# Mutational analysis of a minibinder against a phosphohistidine phosphatase

The target is a phosphohistidine phosphatase from Streptosporangiales.

Target sequence: MGRRMSPSTRTLVVVRHAKAGHEPGLSDPERPLTGRGERDAREAGEHIRKLRPALVLASPSVRTRRTAELLGLDAPVEIERDIYEAFPDDLLGLLRRTDPGVGSLVLVGHNPGVHELVASLTGERVDGFPPGAFAVIELAGPWEEAGAGSGRLVRTYHP

Starting binder sequence: MDRPPKTREELLRFVRALKAAMAEARARGEKTFDVRAWVDREMPGFFTEEERRFLYLYEYGWDD

Here is the predicted structure of the unmutated complex.
Amino acid sequence: MGRRMSPSTRTLVVVRHAKAGHEPGLSDPERPLTGRGERDAREAGEHIRKLRPALVLASPSVRTRRTAELLGLDAPVEIERDIYEAFPDDLLGLLRRTDPGVGSLVLVGHNPGVHELVASLTGERVDGFPPGAFAVIELAGPWEEAGAGSGRLVRTYHP
Amino acid sequence: MDRPPKTREELLRFVRALKAAMAEARARGEKTFDVRAWVDREMPGFFTEEERRFLYLYEYGWDD
């Protein structure tokens, strides 16, 4: 049962997964977070929790799933294959399909896709979007109308 | 010699090849990777301007 939508805004938090390690023999989807990455994810979660997100979408890779877990949010986490290796249009499509009852959404993904998504939605290119960074965007209308220039950049966070 | 825009699946194959090249460079101990040189060296005019711009952004993903 979805909640009644706010009459004017939706909150989107775009998160680049936290710092991941590199190890011979591991495929890209299997790369784990580093110890620094785990600490950064927990810290980012302290900030994001204050926004009381209703839903978290994460790419299926180990590093994005672990980032989503360590954010420590009370919201359910759903795995979305379309986030892995996404182009910006793929991410916009995902936003447009979000349940209308969701007032606030966290998206955990990868560069360059998530960095470009922020730029497209807001018309502002944030300088740097390092692992564990996030951007808070307010969309003026329903998810189905998400598109270029449809959001306002509220704040950014860098670890 | 310009080519038509890649389909998403075709472009994704090049993304994966670029990521593999970056992983090999990292395995050799390289501290940086010249994404633009990789994209532009082998196939002049092969990518559209939009495709090149997108692929160049993998420079920001070196520590990803």

All structures and outcomes described here are predictions from models, and none has been tested by experiment.

## 1. Leu12 to Trp, Phe54 to Lys and Tyr58 to Phe

The starting design serves as the template. Its Leu12, in helix 1, rests against target Glu85. In helix 3, Phe54 lies on target Phe87, Pro88 and Pro112, and Tyr58 also meets Pro112.

The predicted affinity of this triple mutant is lower than that of the template. The model cannot place it reliably on the target, so its contacts are unknown. A lysine charge may be ill suited to the nonpolar patch under position 54, but the three mutations cannot be assessed separately.

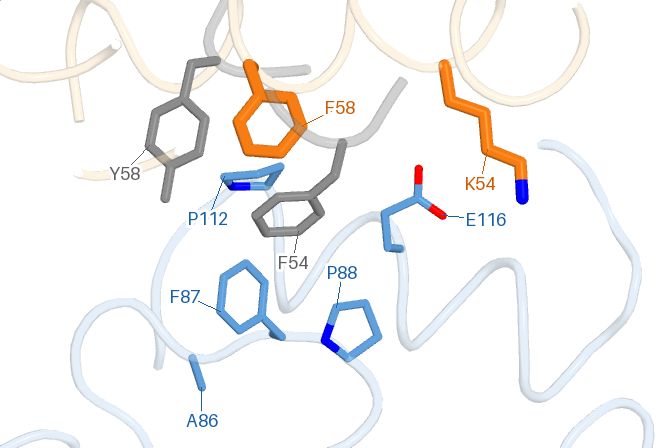
Tyr58 to Phe and Phe54 to Lys near target Phe87, Pro88 and Pro112, with old side chains in gray, new ones in orange and target residues in blue. Throughout, dashed lines are the polar contacts of just the one model drawn; only those that persist from model to model count as bonds in the text.

## 2. Lys31 to Glu

Binder Lys31 sits in a loop and makes no lasting contact with the target. Glutamate reverses its charge.

What this mutation does, according to the prediction, is reduce binding. No dependable pose emerges, and the template's contacts do not explain the loss.

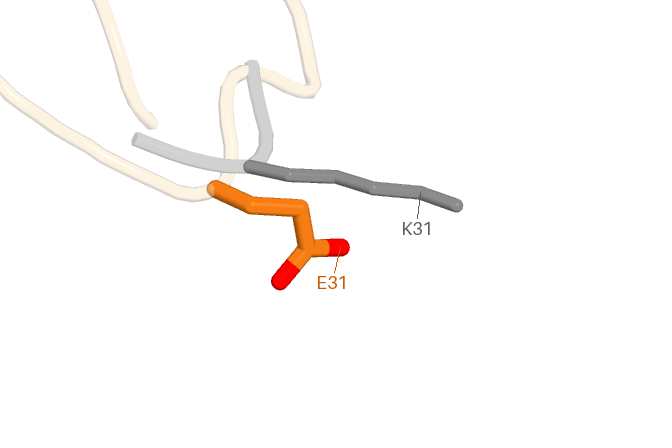
Lys31 to Glu, overlaid on the template's pose, with no target residue close enough to be drawn.

## 3. Leu57 to Asp

Leu57, in binder helix 3, packs against Pro112 and Glu116, both helical residues of the target.

Introducing aspartate here produces a large decline in predicted binding, and the mutant's position on the target is uncertain. The likely cost is twofold: nonpolar surface is removed, and a negative charge is placed where it could repel target Glu116.

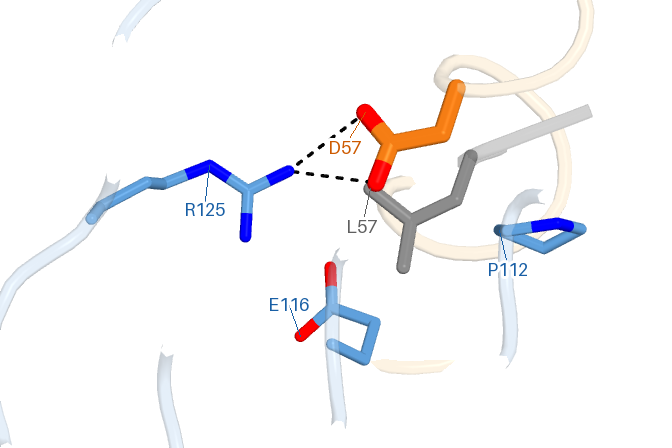
Leu57 to Asp, with target Pro112, Glu116 and Arg125.

## 4. Leu11 to Met, Arg26 to Gln and Leu57 to Ile

In binder helix 1, Leu11 touches target Phe87, while Arg26 lies against target His22 and hydrogen-bonds to it. Leu57 covers target Pro112 and Glu116.

The modeled complex suggests that these mutations greatly loosen binding, although the pose itself is unreliable. The shorter glutamine might fall short of His22, and the two nonpolar replacements might fit their sites less well. Which of these matters is unresolved.

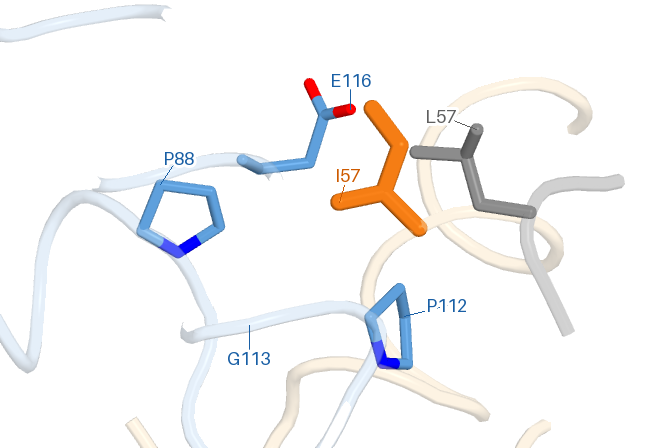
Leu57 to Ile, overlaid on the template's pose, near target Pro88, Pro112, Gly113 and Glu116.

## 5. Arg16 to His

Binder Arg16, in helix 1, lies along target Glu85 and forms a salt bridge with it.

With histidine in its place, computed affinity falls below the template's, and no binding mode is well defined. Histidine is shorter than arginine and mostly uncharged at neutral pH, so it probably cannot sustain the ion pair.

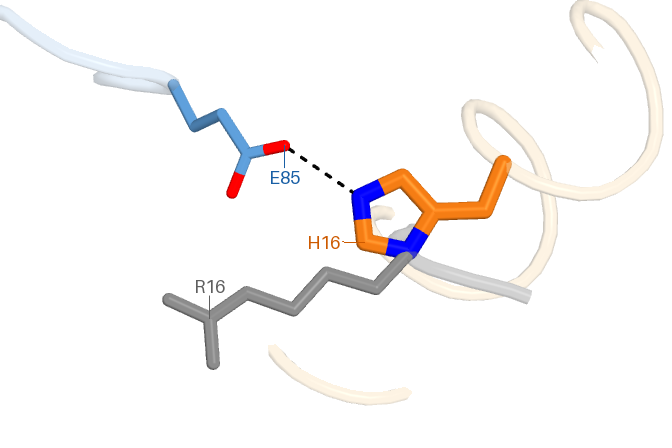
Binder Arg16 to His, with target Glu85.

## 6. Leu11 to Ile

Binder Leu11 contacts the ring of Phe87, in a target loop. Isoleucine is an isomer of leucine that branches closer to the backbone.

The expected effect is to reduce binding, and the model does not settle on a pose. Branching at the β-carbon may hinder the approach to Phe87, and it is also somewhat less favorable in a helix.

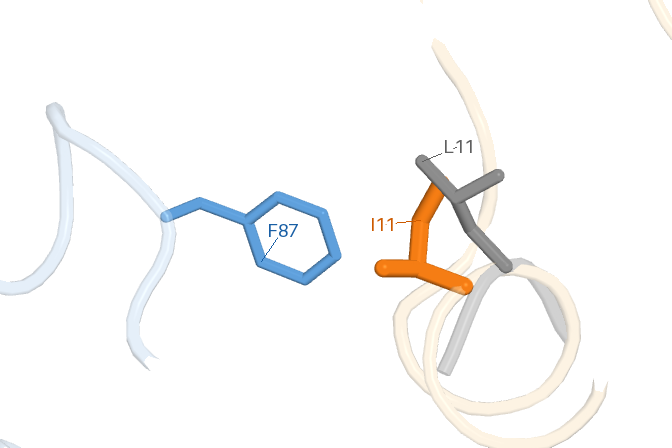
Leu11 to Ile, overlaid on the template's pose, with target Phe87.

## 7. Arg52 to Lys

Arg52, in binder helix 3, has no persistent partner on the target. Lysine preserves its positive charge.

Making this exchange brings a decline in predicted binding and leaves the docking uncertain. The interface contacts offer no explanation.

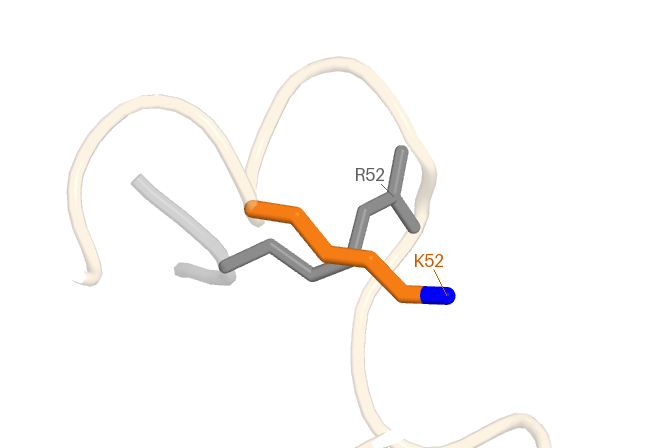
Arg52 to Lys, overlaid on the template's pose, with no target residue in drawing range.

## 8. Leu12 to Arg

Binder Leu12 packs against target Glu85. Arginine is longer and positively charged.

Modeling suggests that this mutation loosens binding relative to the template. Without a trustworthy pose, there is no evidence of a new salt bridge to Glu85. The compact packing of leucine may be worth more here than an opposite charge.

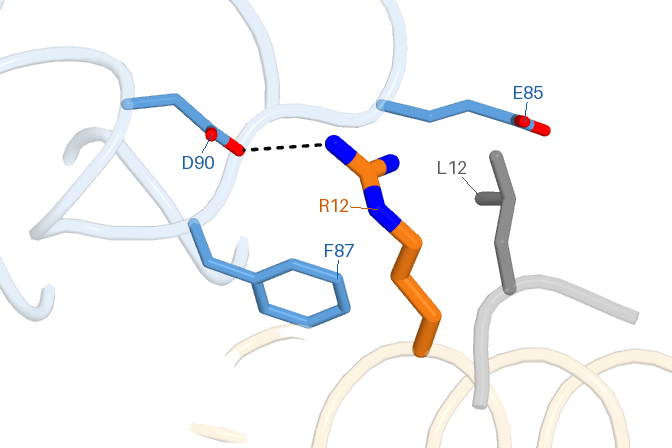
Leu12 to Arg, with target Glu85, Phe87 and Asp90.

## 9. Leu12 to Phe, Arg16 to Val and Asp64 to Glu

Binder Leu12 and Arg16 both engage target Glu85. Asp64, the binder's last residue, packs against target Arg16 and His17, forming a salt bridge with the first and a hydrogen bond with the second. It also makes a backbone hydrogen bond to target Arg31.

Predicted affinity is greatly diminished, and the mutant cannot be placed with confidence. Valine cannot pair with Glu85, and the longer glutamate may disturb the terminal polar network. The share of each mutation is unknown.

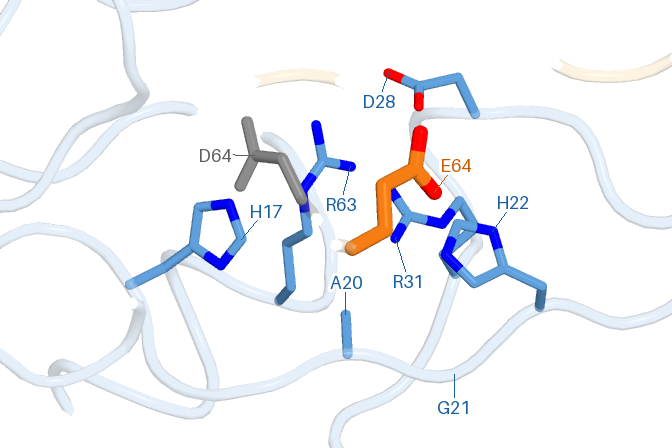
Asp64 to Glu, overlaid on the template's pose, among target His17, His22, Asp28, Arg31 and Arg63.

## 10. Leu12 to Tyr, Arg16 to Lys and Tyr60 to Glu

Binder Leu12 and Arg16, the partners of target Glu85, change together with Tyr60 in helix 3, which only grazes target Arg16 and Asn111.

What the combination does in the model is reduce binding, with no clear pose remaining. Lysine retains the charge at binder position 16, so the loss may reflect its different geometry or either of the other mutations.

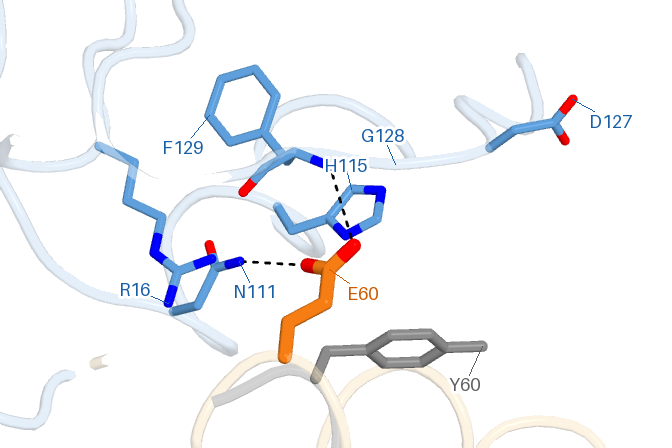
Tyr60 to Glu, near target Arg16, Asn111, His115, Asp127 and Gly128.

## 11. Arg16 to Phe, Tyr58 to Ser and Asp63 to Glu

Binder Arg16 pairs with target Glu85, and Tyr58 rests on target Pro112. Asp63, in the binder's terminal loop, brushes target Arg16, Lys19 and Pro131.

Introducing all three mutations gives a steep decline in predicted binding. The resulting pose is too uncertain to interpret. Losing both a salt bridge and the aromatic cover on Pro112 is a plausible cause, though no mutation is isolated here.

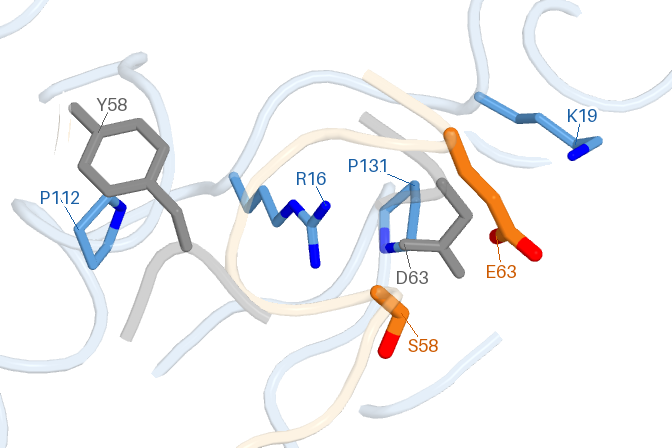
Asp63 to Glu and Tyr58 to Ser, with target Arg16, Lys19, Pro112 and Pro131.

## 12. Tyr56 to Arg, Leu57 to Phe and Gly61 to Leu

All three positions lie in binder helix 3. Tyr56 has no steady contact, Leu57 packs against target Pro112 and Glu116, and Gly61 only just reaches target Arg16.

The modeled complex suggests that these mutations tighten binding, and the mutant becomes the template. Arg56 lies along target Arg125 and hydrogen-bonds to the backbone of Arg125 and Val126, despite the nearby like charge. Phe57 spreads over target His115, Glu116 and Ala119, and Leu61 meets target Asn111.

Elsewhere, binder Arg3, Val15 and Tyr60 gain packing on target Pro88, Phe87 and Gly128, respectively. Binder Lys19 loses its salt bridge to target Glu85, and Asp64 no longer packs on target His17. Broader coverage by helix 3 probably outweighs these losses, but no single mutation can be credited.

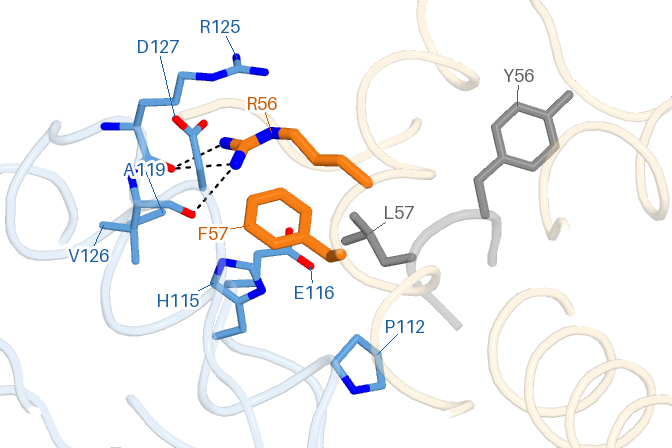
Leu57 to Phe and Tyr56 to Arg, with target His115, Glu116, Ala119, Arg125 and Val126.

## 13. Tyr58 to Asn, Tyr60 to Arg and Asp64 to Gln

In the new template, binder Tyr58 rests on target Pro112. Tyr60 packs against target His115, Asp127 and Gly128, with hydrogen bonds from its own backbone to target Arg16 and from its side chain to the backbone of Asp127. Binder Asp64 forms salt bridges with target Arg16 and Arg31, and hydrogen bonds with His17, Ala20 and Arg31.

Computed affinity drops far below the template's, and no reliable pose is found. The mutant gives up two aromatic rings and an acidic side chain facing a basic site, any of which could contribute.

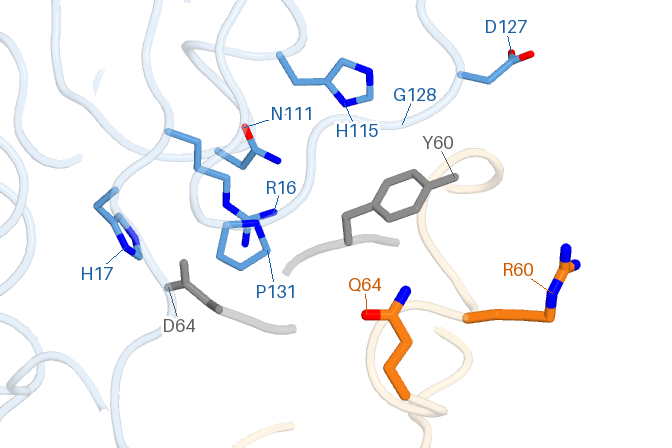
Asp64 to Gln and Tyr60 to Arg, overlaid on the template's pose, near target Arg16, His17, His115, Asp127 and Gly128.

## 14. Leu11 to Lys

Leu11, in binder helix 1, still packs against target Phe87.

The predicted effect of lysine here is to strengthen binding, and the mutation is carried into the template. Lys11 keeps the Phe87 contact, while binder Arg3 loses its contact with target Pro88. These contacts do not explain the gain. Possibly the unbranched chain lies well along the ring while its charged tip stays solvated.

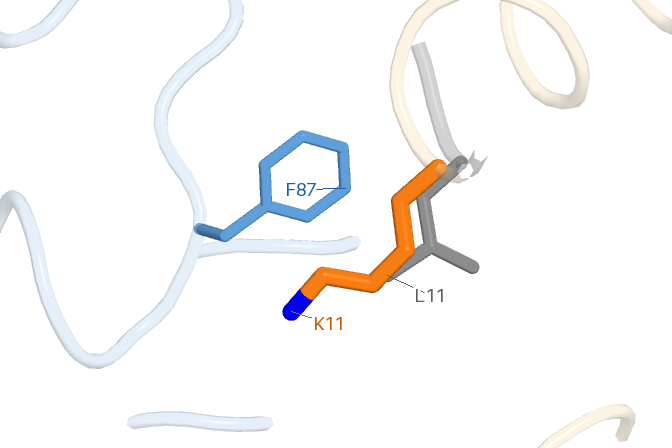
Leu11 to Lys, with target Phe87.

## 15. Lys11 to Tyr, Phe57 to Leu and Asp64 to Lys

Binder Lys11 touches target Phe87, and Phe57 covers target His115, Glu116 and Ala119. Asp64 makes its salt bridges and hydrogen bonds around target Arg16, His17, Ala20 and Arg31.

Introducing this set leads to a large decline in expected binding, without a credible pose. A lysine at position 64 would likely be repelled by the target's arginines. However, the mutant also undoes two adopted mutations, so the cause cannot be assigned.

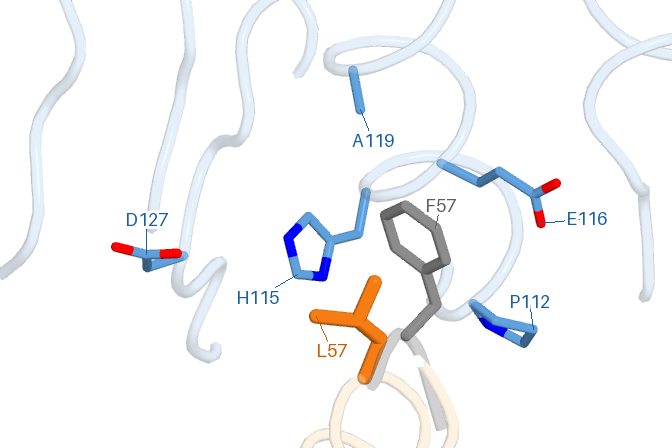
Phe57 to Leu, overlaid on the template's pose, with target Pro112, His115, Glu116 and Ala119.

## 16. Val15 to Tyr

Val15, in binder helix 1, packs against target Phe87 and Pro112.

The modeled complex suggests that tyrosine tightens binding, and this mutation is kept. Tyr15 retains the Pro112 contact and meets target Glu85 in place of Phe87. At the terminus, binder Asp64 gains a salt bridge to target Arg63. The larger ring probably fills the space between Glu85 and Pro112 better, and the distant ion pair may also help.

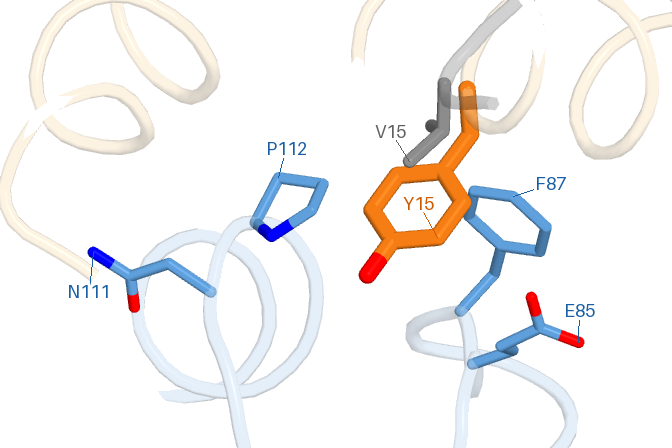
Val15 to Tyr, with target Glu85, Phe87, Asn111 and Pro112.

## What the predictions favor

The best design overall is mutant 16, which carries Leu11 to Lys, Val15 to Tyr, Tyr56 to Arg, Leu57 to Phe and Gly61 to Leu. Its interface is modeled with confidence, and its predicted binding is far stronger than that of the starting design.

Final binder sequence: MDRPPKTREEKLRFYRALKAAMAEARARGEKTFDVRAWVDREMPGFFTEEERRFLRFYEYLWDD

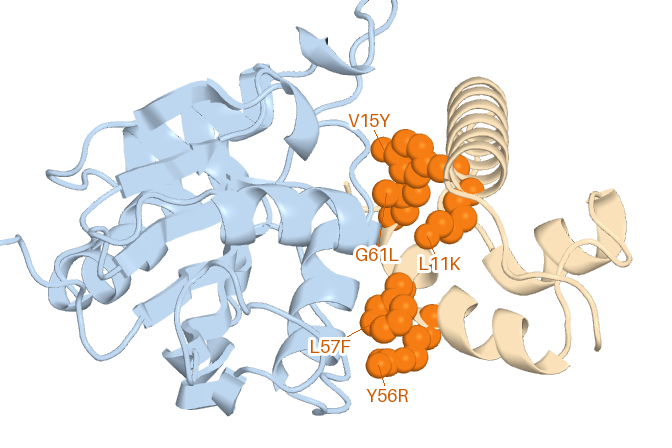
The final complex, with the target in pale blue, the binder in pale orange and the side chains that differ from the start as orange spheres.

On binder helix 1, the predictions favor lysine at position 11 against target Phe87, leucine at 12 against Glu85 and Phe87, and tyrosine at 15 against Glu85 and Pro112. Long basic side chains accompany this packing: binder Arg8, Arg16 and Lys19 pair with target Asp90, Glu85 and Asp28, respectively, and binder Arg26 hydrogen-bonds to target His22.

On helix 3, they favor large side chains. Binder Phe54, Phe57 and Tyr58 cover the target helix from Pro112 to Ala119, Leu61 meets target Asn111, and Arg56 and Tyr60 hydrogen-bond to the backbone of the target loop from Arg125 to Asp127. At the terminus, the favored design keeps Asp64 facing target Arg16, His17, Arg31 and Arg63. Support for these choices comes largely from combined mutations and modeled contacts.

The single mutants argue most strongly against aspartate at binder position 57, and also against isoleucine at 11, arginine at 12 and histidine at 16. Replacing Tyr58 or Asp64 is disfavored too, though only ever examined alongside other mutations. Even residues without steady contacts call for caution, since Lys31 to Glu and Arg52 to Lys each weaken predicted binding.